# Designing a minibinder against LivF

The target is LivF, the high-affinity branched-chain amino acid transport ATP-binding protein from Pseudomonadota.

Target sequence: MFGPLSVQDNLLLGGYTRAERRAQRLDEMYALFPVLGEKRLLAAGTLSGGQQQMLAIARALMCEPRMLLLDEPSMGLAPLLVKEIFGVIARLKSRGIPILLVEQNAHAALSVADRGYVLETGAIALGGPAAQLLGDERVKAAYLGL

Starting binder: QDFLEKLKNRKFAIAIFDVDDFLEALFETFKEKGYEVTLEDDKKVIVTFSDGSKMIFEFDDDGDLIIKYVKKVNQ

Computed backbone of the complex, before any changes:
């Protein structure tokens, strides 16, 4: 993300490899992230931390990726912004984009996931439907703090 | 800052949608990110790390994603 450039310019840079669809994709990003559309001409560096995270996600989506990799997107955000980011992830999921999400916020991540996998030293310790993992006594004791 | 290095060393949840071509999408995505990765028989995505260890993504017979980490034996 380039702080001195506008929100819209940052998004257009994300679509560089898909030039023929950039205008349509930009409109799709503003539909997904209305606050980015409202602030599209502002310098990206003036956005709140949560809005900057939304811009990073939207920029990654501009090239129409086959899969979205999210690396601890809630890290460092205030609790209200964490809730907003997971709301965005839920909307992206509903659009059918495959998402691979790394999170330390395991309860929030499993609450939006279809399936979850809890790792221990590089191997799956538990895996399956997220609703089952949220109710699993091993997951609760070891990973959810319950 | 390697996305996959975090998978090796952390306890975390992973969100995955059931979509056709998931392993192909995973392969293309990891290749675009610069990982040393192969797709075997459309059934396995294998990432090889610089130390020779591997991370393997595949579906089991029930359709669940399996992630395995295989350390290179030092001796």
């Amino acid at each position: 993300m380039f702080g001195p450039l506008s929100v819209q310019d940052n998004l257009l840079l994300g679509g560089y490899t898909r030039a023929e669809r950039r205008a349509q994709r930009l409109d799709e990003m503003y539909a997904l992230f209305p606050v980015l559309g409202e602030k599209r001409l502002l310098a990206a560096g003036t956005l709140s931390g949560g809005q900057q995270q939304m811009l990073a996600i939207a920029r990654a989506l501009m090239c129409e990726p086959r899969m979205l990799l999210l690396d601890e997107p809630s890290m460092g955000l205030a609790p209200l912004l964490v809730k907003e980011i997971f709301g965005v992830i839920a909307r992206l999921k509903s659009r059918g984009i495959p998402i691979l999400l790394v999170e330390q916020n395991a309860h929030a991540a499993l609450s939006v996931a279809d399936r979850g996998y809890v790792l221990e030293t590089g191997a799956i310790a538990l895996g399956g439907p997220a609703a089952q993992l949220l109710g699993d006594e091993r997951v609760k004791a070891a990973y959810l703090g319950l | 800052q390697d996305f996959l290095e975090k998978l090796k060393n952390r306890k975390f949840a992973i969100a995955i949608f059931d979509v056709d071509d998931f392993l192909e999408a995973l392969f293309e995505t990891f290749k675009e990110k610069g990982y040393e990765v192969t797709l075997e028989d459309d059934k396995k995505v294998i990432v090889t790390f610089s130390d020779g260890s591997k991370m393997i993504f595949e579906f089991d017979d029930d359709g669940d994603l399996i992630i395995k980490y295989v350390k290179k034996v030092n001796q």

All structures and outcomes here are computed predictions, and none has been checked by experiment.

## The helices and the interface rim

Round 1 tries Lys6Glu in the binder's first helix, where the lysine forms salt bridges with the target's Asp71 and Glu72. Predicted affinity is about the same, and the starting design remains the baseline. The glutamate sits near like charges, while a salt bridge appears between binder Asp21 and target Arg66, possibly offsetting the cost.

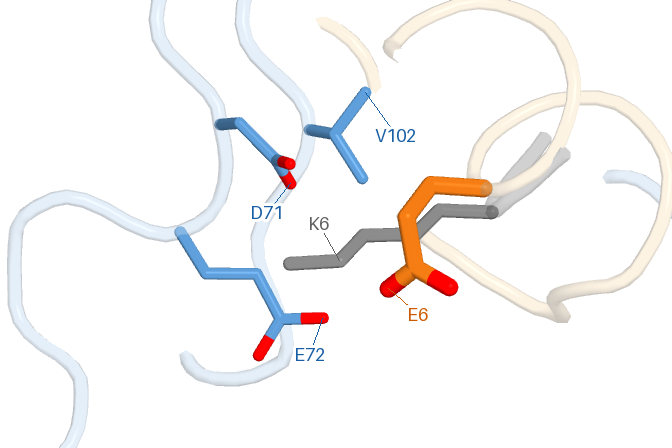
Lys6Glu beside Asp71, Glu72 and Val102, with the old side chain gray, the new one orange and target residues blue, as in all close-ups. Here and below, any dashes link polar atoms that lie close in one sampled model; some don't hold up in repeat predictions, and the text doesn't count them.

Round 2 combines Ala25Ser+Leu65Glu. Ala25 rests against target Arg66, while Leu65 contacts target Tyr117 and hydrogen-bonds to it through the backbone. The pair ranks level with the baseline and is dropped. Ser25 also reaches target Met67, whereas Glu65 only grazes Arg115 and Tyr117, so opposing effects may cancel.

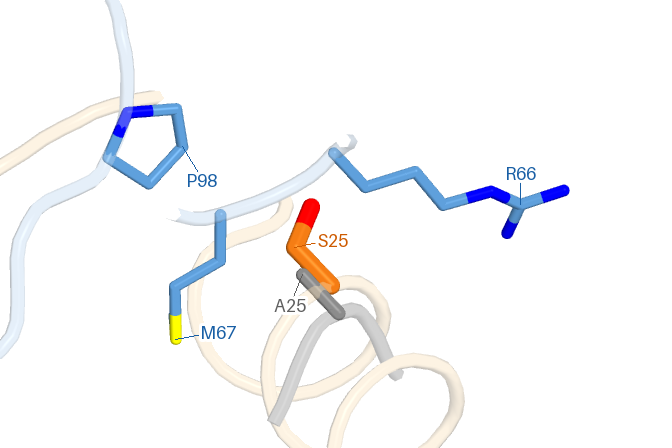
Ala25Ser with target Arg66, Met67 and Pro98.

In round 3, Phe22Tyr adds a hydroxyl to a second-helix ring that lies against target Met67. There is no clear predicted gain or loss. Tyrosine keeps that contact, suggesting either ring serves.

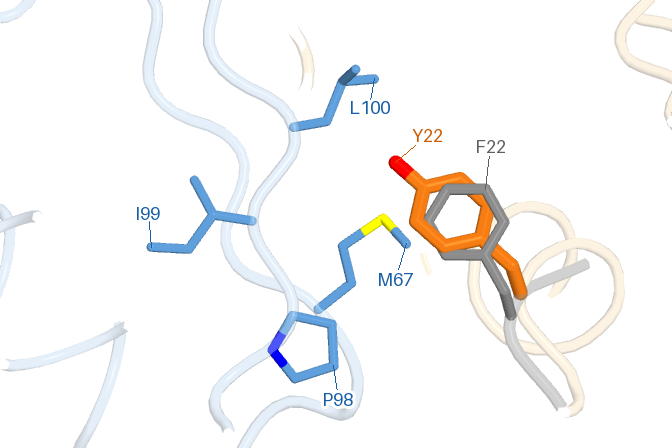
Phe22Tyr with target Met67, Pro98, Ile99 and Leu100.

Round 4 makes Asp21Thr at a loop residue that just brushes target Arg66. The ranking holds steady. Threonine finds no lasting partner, and although contacts shift along the binder's first strand, this position seems peripheral.

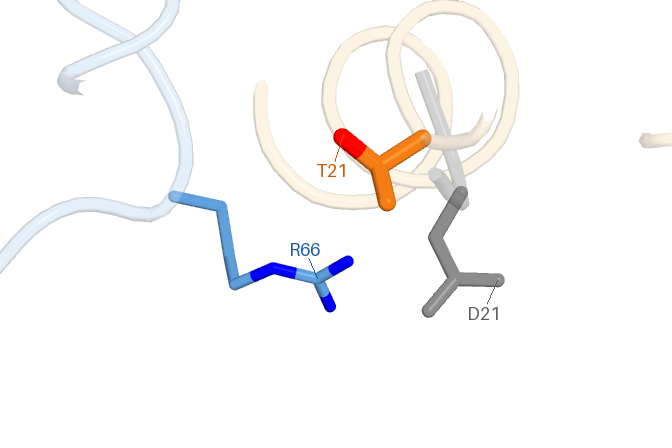
Asp21Thr near target Arg66.

Round 5 reverses a fifth-strand charge with Lys68Glu, where the lysine has only marginal contact with target Gly122. Predicted affinity is essentially unchanged. Glutamate is equally detached, which probably explains why the charge matters little.

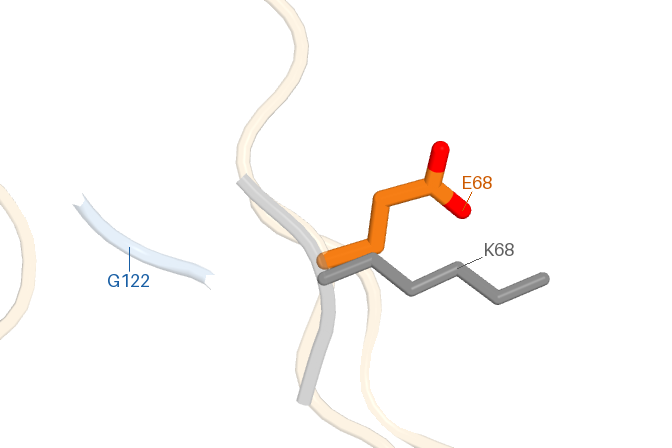
Lys68Glu near target Gly122.

## The hydrophobic face and its borders

Round 6 pairs Phe3Leu+Ile16Asp. Phe3, in the first helix, nestles among the target's Leu69, Asp71, Leu100 and Val102, while Ile16, in the first strand, meets Leu100 and Tyr117. The variant ranks worse and is discarded. No reliable binding arrangement emerges. Shrinking the ring or placing a charge against a greasy surface could each be responsible.

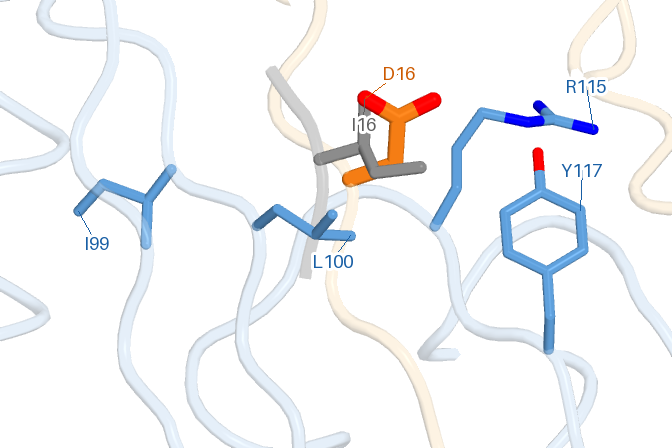
Ile16Asp with target Ile99, Leu100, Arg115 and Tyr117.

Round 7 tests Glu24Val+Tyr69Gly. Glu24 skims target Arg66, and Tyr69 lies against target Gly122, sharing a backbone hydrogen bond with it. The result is a tie with the baseline. Val24 remains peripheral and Gly69 preserves the backbone bond, so the tyrosine ring appears dispensable.

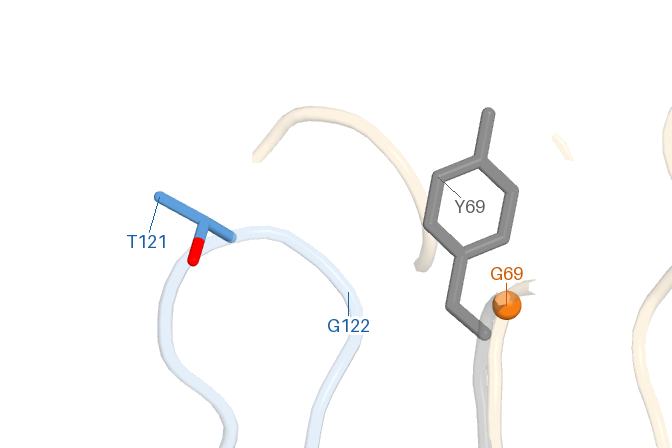
Tyr69Gly beside target Thr121 and Gly122.

Round 8 tries Glu24Gln alone, removing the charge at that faint contact with target Arg66. It ranks about the same. Glutamine makes just as little contact, consistent with a tolerant position.

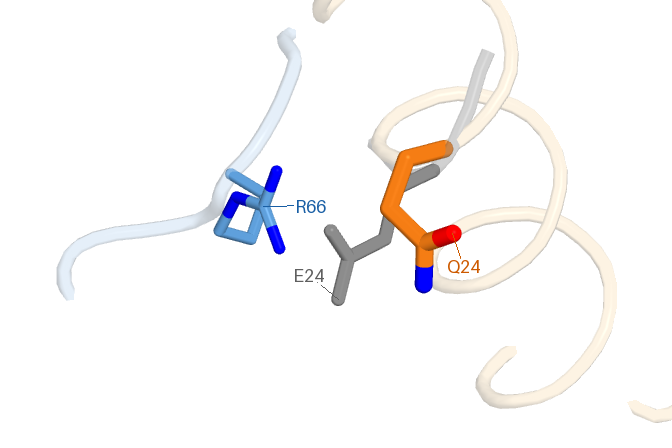
Glu24Gln near target Arg66.

In round 9, Phe3Lys replaces the ring seated among the target's Leu69, Asp71, Leu100 and Val102. Predicted affinity is lower, so the starting design is still the baseline. The model cannot place this variant with confidence. Despite the nearby Asp71, this mostly nonpolar patch likely prefers a large hydrophobic group, which would also fit round 6.

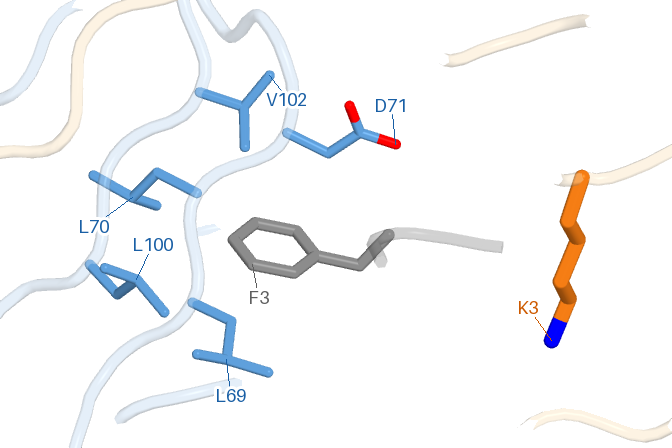
Phe3Lys, laid onto the earlier design's pose, with target Leu69, Leu70, Asp71, Leu100 and Val102.

## The first strand and its flanking loops

Round 10 makes Ala15Phe in the first strand, where the small alanine touches the target's Leu101 and Ala113. This is a predicted gain, and it becomes the baseline. Phe15 reaches the target's Ala106, Ala109, Leu110 and Gly116, and its backbone hydrogen-bonds with that of Leu101. The ring probably fills hydrophobic space that alanine leaves empty.

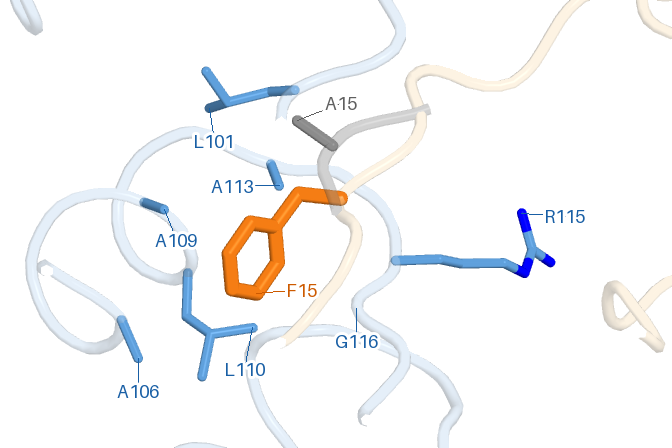
Ala15Phe among target Leu101, Ala106, Ala109, Leu110, Ala113, Arg115 and Gly116.

Round 11 tests Ile14Leu next door. In the new baseline, Ile14 contacts the target's Leu100 and Leu119 and pairs with the Tyr117 backbone. The ranking does not move, and isoleucine stays. Leucine is modelled against target Ala109 and Leu110 instead, perhaps trading one nonpolar contact for another.

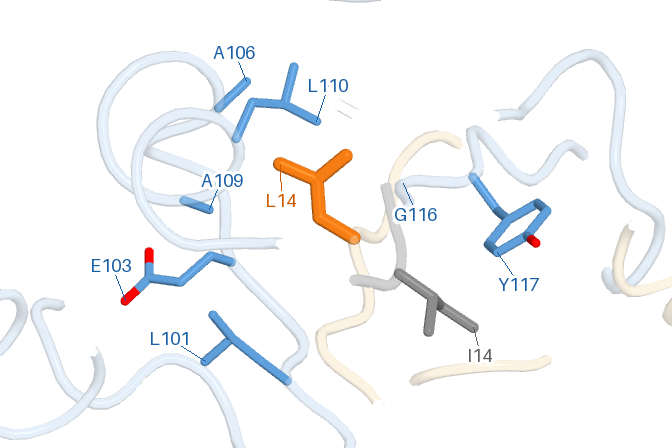
Ile14Leu with target Leu101, Glu103, Ala106, Ala109, Leu110, Gly116 and Tyr117.

Round 12 lengthens a loop side chain that leans on target Pro98, with Val19Leu. Predicted affinity stays level. Leucine meets the same proline, so the extra carbon seems to add little.

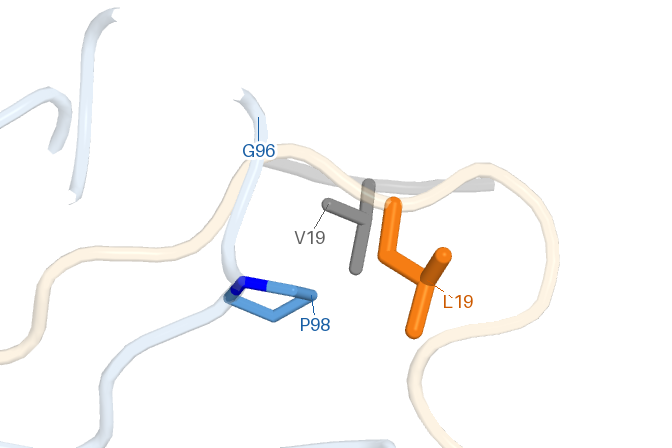
Val19Leu near target Gly96 and Pro98.

Round 13 combines Arg10Leu+Ile67Thr. Arg10, in a loop, touches target Val102 and forms a salt bridge with Glu72, while Ile67, in the fifth strand, sits against target Ile124. The outcome is a predicted loss, and neither substitution is kept. Leu10 retains only the Val102 contact, and Thr67 still meets Ile124, with a backbone bond but less nonpolar surface. The lost salt bridge, the more polar side chain or both may be the cause.

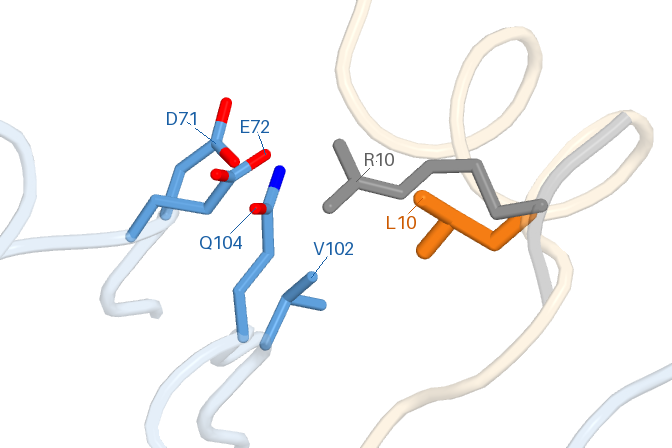
Arg10Leu with target Asp71, Glu72, Val102 and Gln104.

## Strand pairing and the target's 117–124 segment

Round 14 introduces Phe12Val+Tyr69Asn. In the baseline, Phe12 lies against target Gln104 and Tyr69 against target Gly122. The design ranks far better, and both substitutions are carried forward.

Val12 contacts target Leu119 and pairs with its backbone, while Asn69 hydrogen-bonds to the Gly122 backbone. Binder Leu7 and Arg10 gain backbone bonds with target Gly122 and Thr121, respectively, although Arg10 loses its salt bridge. A smaller, strand-favoring valine may let the chains pair more closely, but its share cannot be separated from the asparagine's.

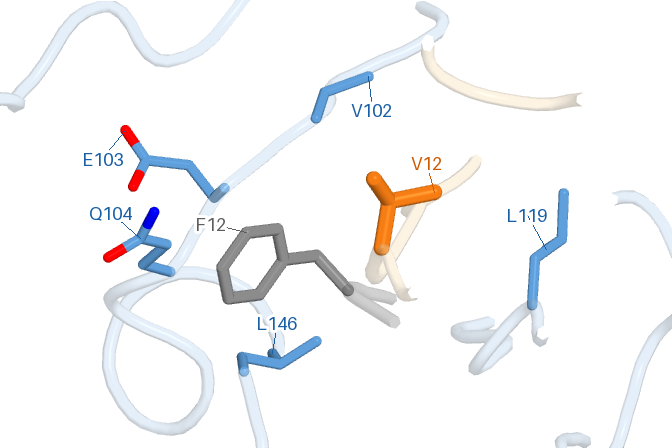
Phe12Val with target Val102, Glu103, Gln104, Leu119 and Leu146.

Round 15 follows with Val12Thr, altering the residue that now touches and pairs with target Leu119. Predicted affinity is comparable, and valine is retained. Threonine keeps the backbone bond and contacts target Val102, suggesting that a compact, branched shape matters more than strict hydrophobicity.

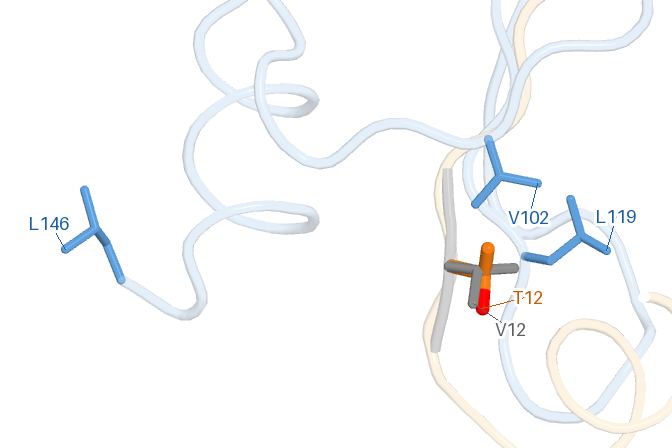
Val12Thr with target Val102, Leu119 and Leu146.

Round 16 tries Lys11Phe+Leu65Asp. Lys11 lies along the target's Val118, Glu120 and Leu146, with a salt bridge to Glu120 and a hydrogen bond to the Ala142 backbone. Leu65 contacts target Tyr117 and Ile124, and its backbone bonds to Tyr117. The predicted loss is large, so the baseline stands.

The binder shifts, leaving Phe11 with only glancing contacts and Asp65 with no steady partner. The backbone bonds from binder residues 7, 10 and 12 disappear. Glutamate at 65 was tolerated in round 2, which casts some suspicion on Lys11Phe, but that involved a different acid and baseline.

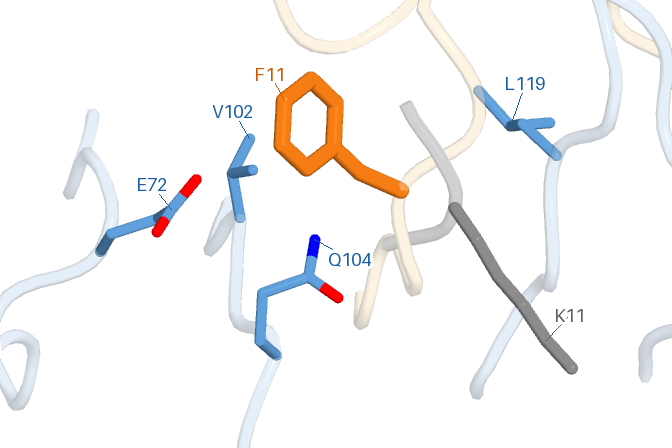
Lys11Phe, with the old binder laid onto the new pose, near target Glu72, Val102, Gln104 and Leu119.

Round 17 revisits Ile14Leu on the current baseline, where Ile14 touches the target's Leu100, Tyr117 and Leu119. Again it ranks about the same and is set aside. This time leucine keeps Leu100, Leu119 and the backbone bond to Tyr117, so either isomer appears adequate.

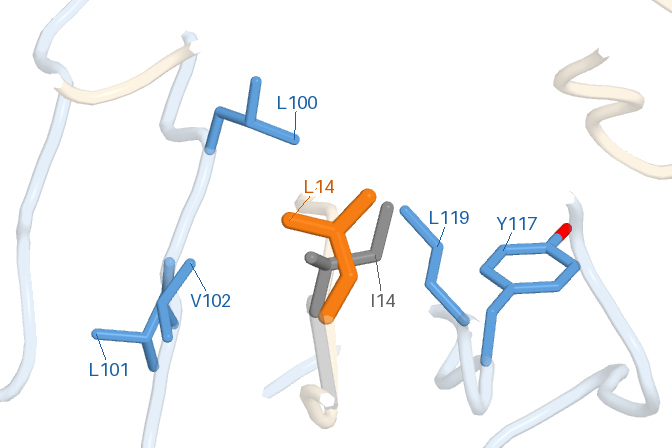
Ile14Leu with target Leu100, Leu101, Val102, Tyr117 and Leu119.

Round 18 makes Ala13Lys, where alanine touches target Tyr143 and pairs with the Glu103 backbone. Predicted affinity is higher, and the substitution is kept. Lysine preserves both interactions and adds a hydrogen bond to the Tyr143 backbone. Its length likely lets it reach that polar partner while staying against the tyrosine.

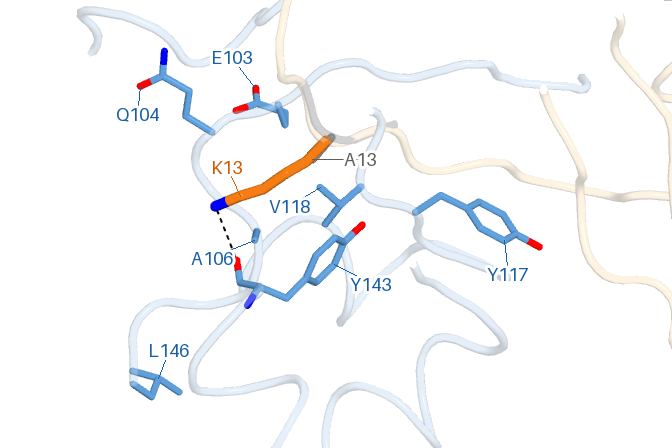
Ala13Lys with target Glu103, Gln104, Ala106, Tyr117, Val118, Tyr143 and Leu146.

## The assembled interface

The best design carries Phe12Val+Ala13Lys+Ala15Phe+Tyr69Asn. It ranks far better than the start, and its interface is predicted with confidence.

Final binder: QDFLEKLKNRKVKIFIFDVDDFLEALFETFKEKGYEVTLEDDKKVIVTFSDGSKMIFEFDDDGDLIIKNVKKVNQ

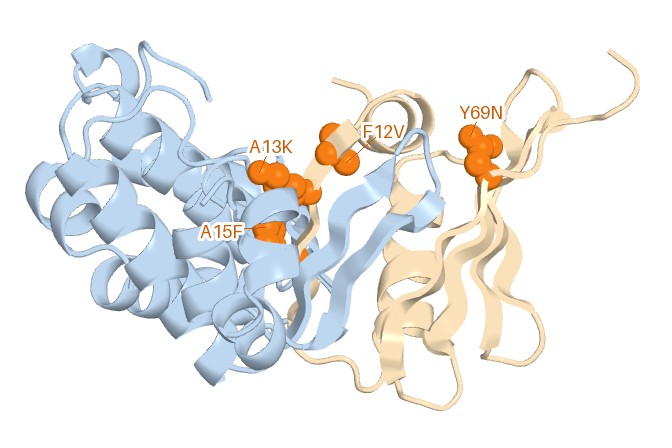
The final complex, with the target pale blue, the binder pale orange and side chains that differ from the start as orange spheres.

## What LivF wants from a binder

The predictions favor a binder whose first strand, at positions 11–17, pairs with the target's backbone along residues 99–103 and 114–119. They favor a large hydrophobic ring at binder position 15, facing target Ala106, Ala109 and Leu110, and a compact, branched residue at 12, a preference seen alongside Asn69. Position 13 suits a lysine reaching target Tyr143, and 14 accepts isoleucine or leucine.

Around that strand, the models support keeping binder Phe3 on the target's Leu69, Leu100 and Val102 patch. Less certainly, since they were changed only in pairs, they support Lys11 beside target Glu120, Arg10 in the preceding loop, and nonpolar residues at 16, 65 and 67 against target Tyr117 and Ile124. Binder positions 21, 24 and 68 look tolerant.

The changes to avoid, on these predictions, are lysine at position 3 and the combinations Phe3Leu+Ile16Asp, Arg10Leu+Ile67Thr and especially Lys11Phe+Leu65Asp. Each puts a charged or polar group where a hydrophobic side chain meets the target.